# A minibinder at the strand edge of 5-hydroxyisourate hydrolase

Target, 5-hydroxyisourate hydrolase from an unclassified Pseudoalteromonas: MSKSPITTHILDTSTGKPAANVAVKLFKLTNNEWVQLTQGKTDSDGRITDWLNTEVEFATYKLVFDLDSYYQNQPTPAFYPEAQITFRLQDTKHHHIPLLLSPFGYSTYRGS

Starting minibinder, 90 residues: GEEEYARAAVRSAKRAIEHMRKYADPDSTLQFNFATPNGDQAEVTIALREGLTLAEELEELFREIARRLGLSPEFARAFRRALREALRRS

Folding the sequences together gives this model.
Amino acid sequence: MSKSPITTHILDTSTGKPAANVAVKLFKLTNNEWVQLTQGKTDSDGRITDWLNTEVEFATYKLVFDLDSYYQNQPTPAFYPEAQITFRLQDTKHHHIPLLLSPFGYSTYRGS
Amino acid sequence: GEEEYARAAVRSAKRAIEHMRKYADPDSTLQFNFATPNGDQAEVTIALREGLTLAEELEELFREIARRLGLSPEFARAFRRALREALRRS
Repeated sequence: MSKSPITTHILDTSTGKPAANVAVKLFKLTNNEWVQLTQGKTDSDGRITDWLNTEVEFATYKLVFDLDSYYQNQPTPAFYPEAQITFRLQDTKHHHIPLLLSPFGYSTYRGS
Repeated sequence: GEEEYARAAVRSAKRAIEHMRKYADPDSTLQFNFATPNGDQAEVTIALREGLTLAEELEELFREIARRLGLSPEFARAFRRALREALRRS
């Protein structure tokens, strides 16, 4: 099973469970403008793995996560209506960029 | 209140660091975007250093947050209590 060259996974760190059905967009910085390459929603395991079938370039990219719809069904309203992760693609290896999410913050790291 | 916020923030950070320790590439950094209840925001980056315990990593994270945001003494104490609670069973 082939994976897209850029993938993401959302873990809700307040519950310890994946965050499903979160809308995510992927952008590439081209000529000082953000150009949307693709979009998707996280699956039941909180993942998007198959949303981009083209080769990627060494460039700056951005993931944008819509948090409002996720948190509308939670008892604590979220401070962030969206999360953005900007990263540089600097090698040809797979880039796994997860979101570790809570109502008061989010974090990320680079995986493979 | 501040006590509930601190407890939730420490719990979430602990899970994030545990997850990163298990899955992150070598030499990765962890980037946190963090907001206080009054809306002050900070972006904090920490490197997971070889040999640090989970407790030390959490303390480093919240020390850096406190430095960036200038937390009140009361709020800082809430974080210390939350850290002790989160680490008592580990």

The binder's first strand pairs with the target backbone at F104, Y106 and T108. Its first helix lies across target F104, T13, L100 and Y109, the following loop meets the target's tail, R110 to S112, and its second strand reaches target F79 and Y80.

All structures and effects on binding described here are computed predictions, not laboratory measurements. Each design adds binder substitutions to the running best, initially the starting sequence.

## The paired strand and the helix beside it

R11L+N33W is predicted to leave binding about the same. Binder W33 keeps the backbone hydrogen bond to target Y106 and extends its packing to I85, S107 and T108. On the binder helix, position 11 gives up faint contact with target T13 and S14, and R15 leaves target G16. The extra surface brings no net gain, and the pair is set aside.

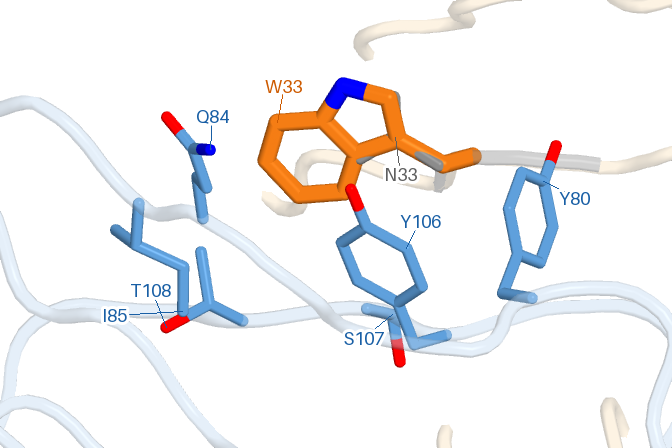
N33W beside target I85, Y106, S107 and T108, with the old side chain gray, the new one orange and target residues blue. Only one of the repeated predictions is pictured each time, with dashes for its possible hydrogen bonds; the text counts only contacts that most of the models share.

H19F+F32T also makes little predicted difference and is not kept. Binder F19 fits against target L11, L100 and Y109 as histidine does, but cannot hydrogen-bond to Y109. Binder T32 trades packing on target S107 for a hydrogen bond, while binder L30 loses target Y109. These changes may be minor or may offset each other.

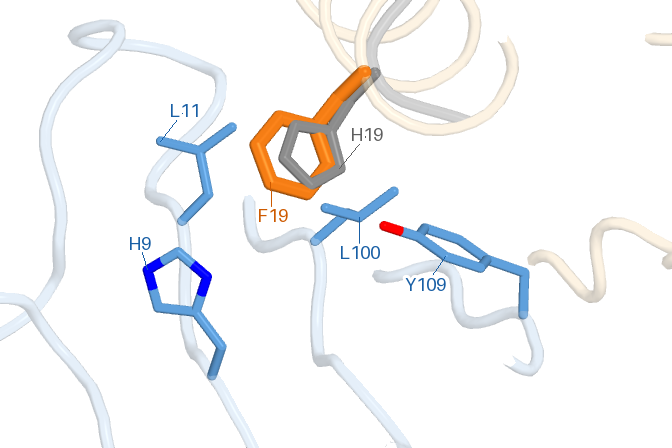
H19F among target H9, L11, L100 and Y109.

A8R+R15S is predicted to weaken binding. Binder position 8 still meets target F104, but the short S15 loses arginine's hydrogen bonds to the target backbone at T13 and S14, along with its contact with G16. Binder S12 also parts from target T13. A looser hold on this loop plausibly costs the design, though R8 may contribute.

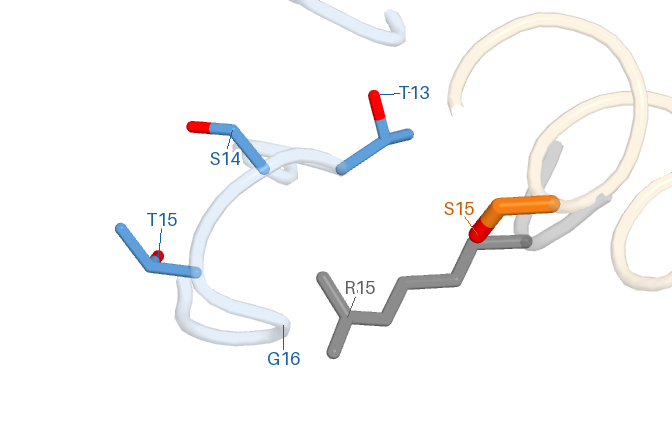
R15S beside the target loop from T13 to G16.

Y23N+L30M is predicted to strengthen binding and becomes the running best. Both original residues rest against target Y109; afterward binder N23 only grazes it, and the flexible M30 lies against target S107. Methionine may fit better beside the paired strands, or crowding around Y109 may ease, but neither substitution is tested alone.

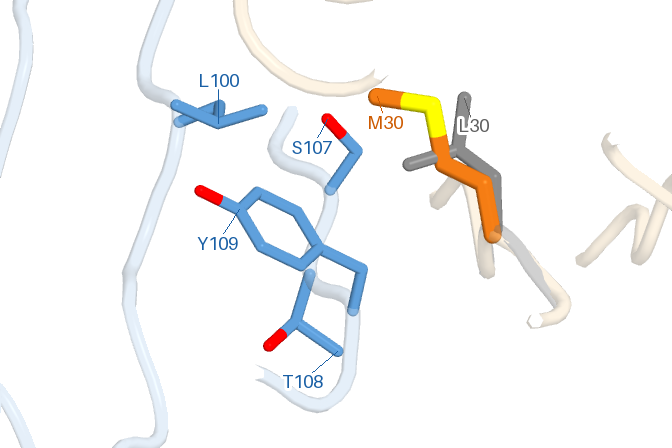
L30M near target L100, S107, T108 and Y109.

## The hydrophobic surface from target F104 to Y109

With Y5R+A24I, predicted binding weakens sharply. Beforehand, binder Y5 contacts target F104 and binder A24 contacts target Y109; afterward the binder cannot be placed reliably. Replacing an aromatic ring with a charged group, or forcing a branched residue into a close contact, could each be responsible.

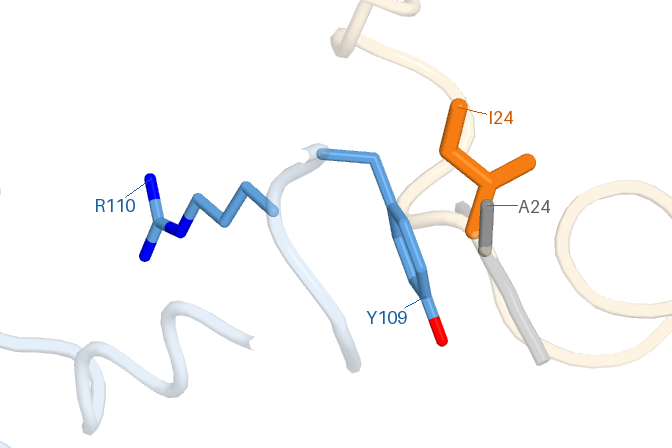
A24I with target Y109 and R110.

A16Y+T29L is likewise predicted to weaken binding greatly, leaving the binding geometry uncertain. In the running best, binder A16 sits against target L100, whereas binder T29 only brushes target T108 and Y109. A tyrosine ring in a space suited to a methyl group is the likelier problem, although this is an inference.

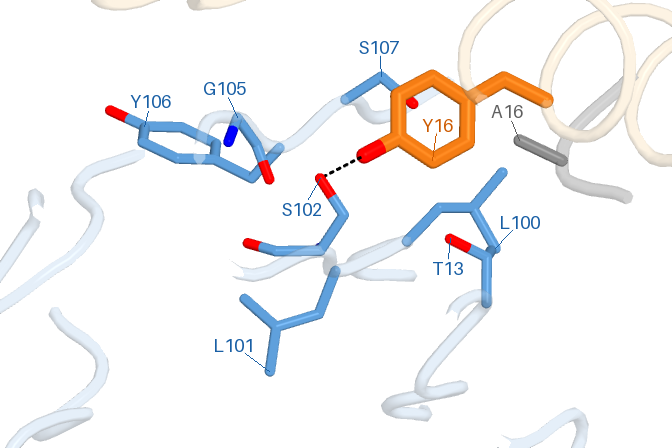
A16Y amid target T13, L100, S102 and S107.

A24D+M30Q weakens predicted binding. Binder D24 still touches target Y109, and binder Q30 replaces methionine's packing on target S107 with a hydrogen bond. Polar groups must shed water to enter an interface, and the new bond may not repay that cost.

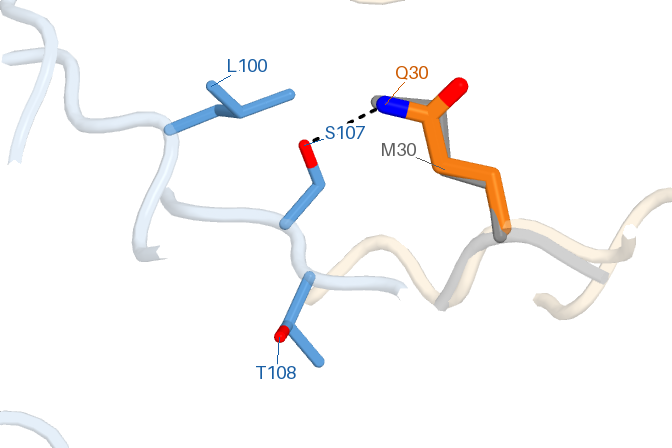
M30Q next to target L100, S107 and T108.

N33H+F34I is predicted to strengthen binding, and both substitutions are carried forward. Binder H33 retains asparagine's backbone hydrogen bond and packing with target Y106. Binder I34, like phenylalanine, only skims target Y80 and F104, and loses a marginal contact with G105. The contacts do not explain the gain; isoleucine's preference for strands is one possibility.

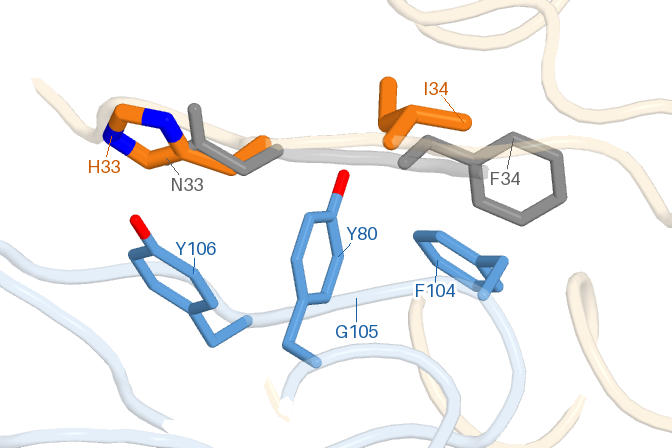
N33H+F34I with target Y80, F104, G105 and Y106.

Y5M+A9I is expected to weaken binding. Binder I9 reaches target F104 more fully than alanine does, but binder M5 loses the tyrosine's contact there, and binder M30 separates from target L100 and S107. An aliphatic contact one turn along the helix seems a poor replacement for the aromatic one.

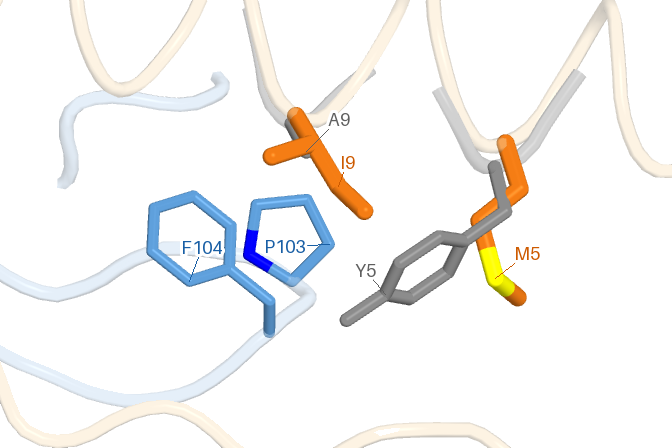
Y5M+A9I beside target P103 and F104.

Predicted binding also weakens with S12A+G39A. Binder position 12 stays against target T13, binder A39 turns a glancing contact with target F79 into packing, and binder Q41 gains target Y80, while binder M30 loses target L100. These contacts offer no clear cause. The serine hydroxyl or glycine's backbone freedom may matter.

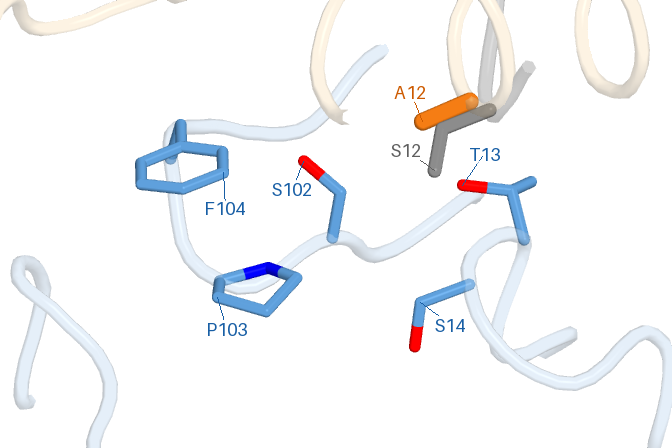
S12A near target T13, S14, S102 and F104.

M20Q+N23L is predicted to weaken binding severely. In the running best, binder M20 and N23 both lie against target Y109, but the new design has no dependable placement. A polar amide at position 20 may suit that ring poorly, though the leucine cannot be excluded as the cause.

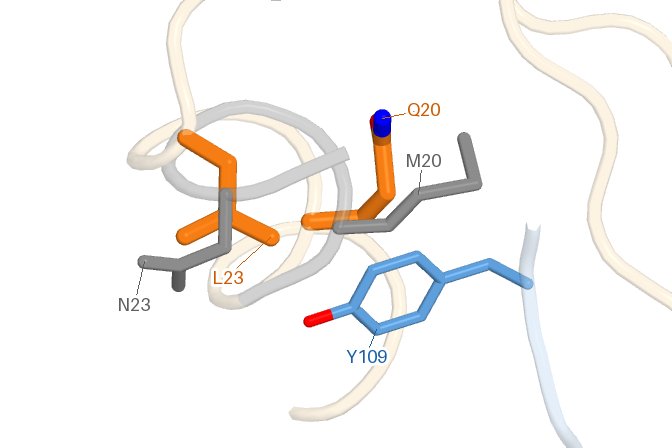
M20Q+N23L around target Y109.

Y5W+M20A strengthens predicted binding and gives a new running best. Binder W5 offers target F104 a broader ring, and binder A20 keeps contact with target Y109 despite its size, so methionine's length appears unnecessary. Binder Q41 gains packing on target Y80, while binder M30 loses target L100 and S107, suggesting that those M30 contacts are dispensable. The credit belongs to the pair.

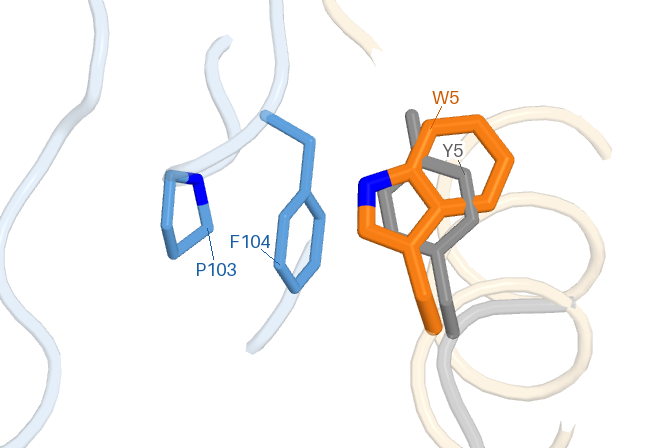
Y5W beside target P103 and F104.

## The target's tail and the rim of the site

D25P+S28A leaves predicted binding essentially unchanged and is not adopted. Binder D25 makes a salt bridge and a backbone hydrogen bond with target R110, and also hydrogen-bonds to S112. Proline, lacking both charge and an amide hydrogen, keeps only the packing on target G111. Binder position 28 remains peripheral, and N23 loses target Y109. A new backbone bond between binder T29 and target R110 may compensate.

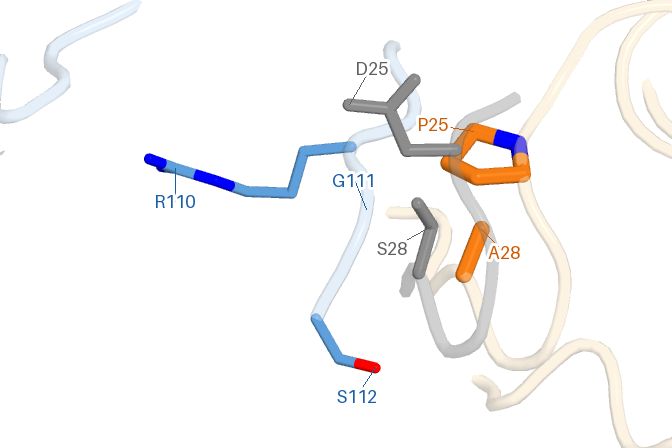
D25P+S28A along target R110, G111 and S112.

T29S+A47P has no appreciable predicted effect, so the running best stands. Binder S29, like threonine, only brushes the target around T108 and Y109, and binder position 47 has no lasting target contact in either form.

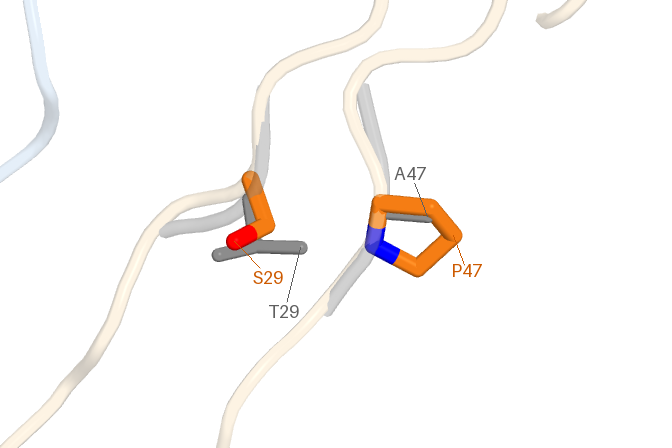
T29S+A47P, with no target residue near enough to be drawn.

For D25L+H33N, predicted binding again holds level, and neither substitution is retained. Binder L25 loses the salt bridge but preserves the backbone bond to target R110 and lies along the tail. Binder N23 gains backbone hydrogen bonding to target S112, and packing on target Y109 passes from binder H19 to M30. Binder N33 meets target Y106 just as histidine does. The tail appears to accept several arrangements.

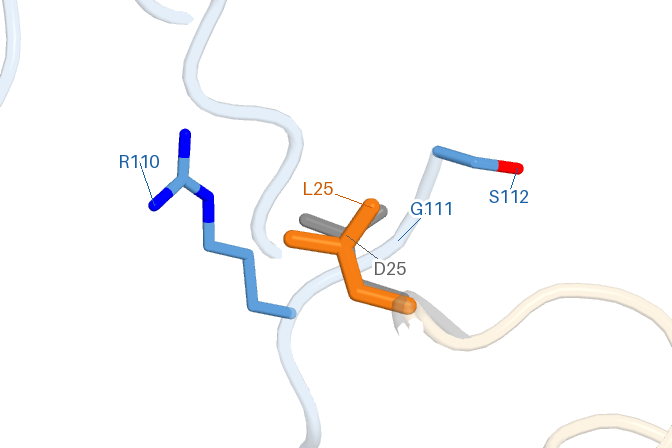
D25L against target R110, G111 and S112.

W5Y+Q41T is predicted to bind about as well as the running best, which stays in place. Binder Y5 covers target F104 as tryptophan does, while the shorter binder T41 keeps target F79 but loses glutamine's packing and hydrogen bond with Y80. Either aromatic residue seems adequate at position 5, which cautions against crediting tryptophan alone for the earlier gain.

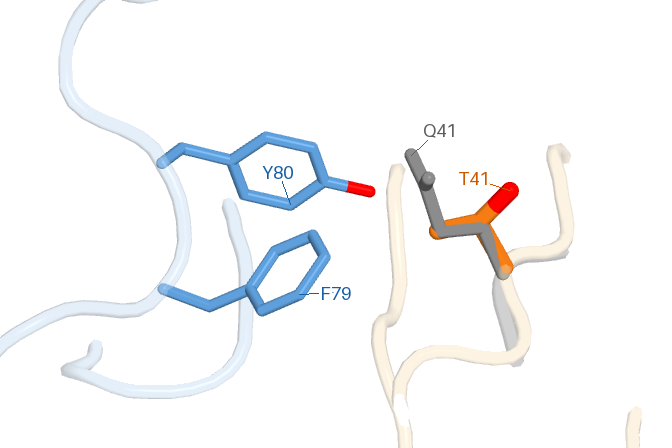
Q41T beside target F79 and Y80.

## The assembled interface

The best design overall carries Y5W+M20A+Y23N+L30M+N33H+F34I and is predicted to bind far more strongly than the start.

Its sequence: GEEEWARAAVRSAKRAIEHARKNADPDSTMQFHIATPNGDQAEVTIALREGLTLAEELEELFREIARRLGLSPEFARAFRRALREALRRS

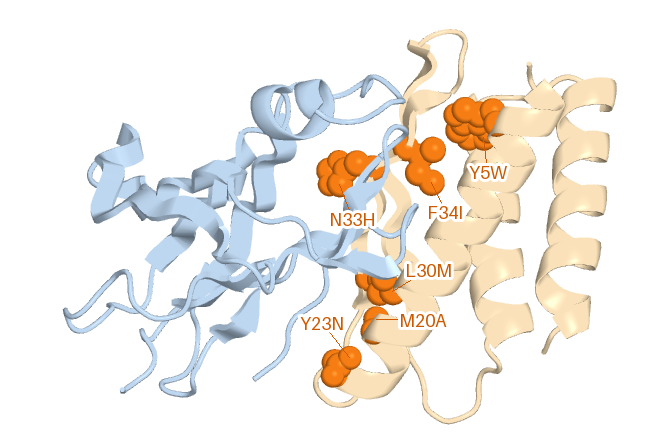
The whole final complex, with the target pale blue, the binder pale orange and side chains that differ from the start as orange spheres.

The predictions favor a binder whose positions 31, 33 and 35 pair through the backbone with target T108, Y106 and F104. Along the binder helix, they favor an aromatic residue at 5 for target F104, arginine at 15 for the backbone of target T13 and S14, alanine at 16 for target L100, and nonpolar residues at 20 and 24 for target Y109, where alanine suffices. Histidine or phenylalanine serves at 19. Binder N23 with M30, and H33 with I34, are favored as pairs, while positions 25 and 41 tolerate losing their side-chain polar bonds.

Because every substitution comes with a partner, the warnings are provisional. The predictions disfavor designs with bulk at binder 16 or 24, polar replacements at 20, 24 or 30 of the glutamine or aspartate kind, loss of the ring at 5 or the arginine at 15, or alanine at both 12 and 39. They give no consistent reward for simply adding contacts.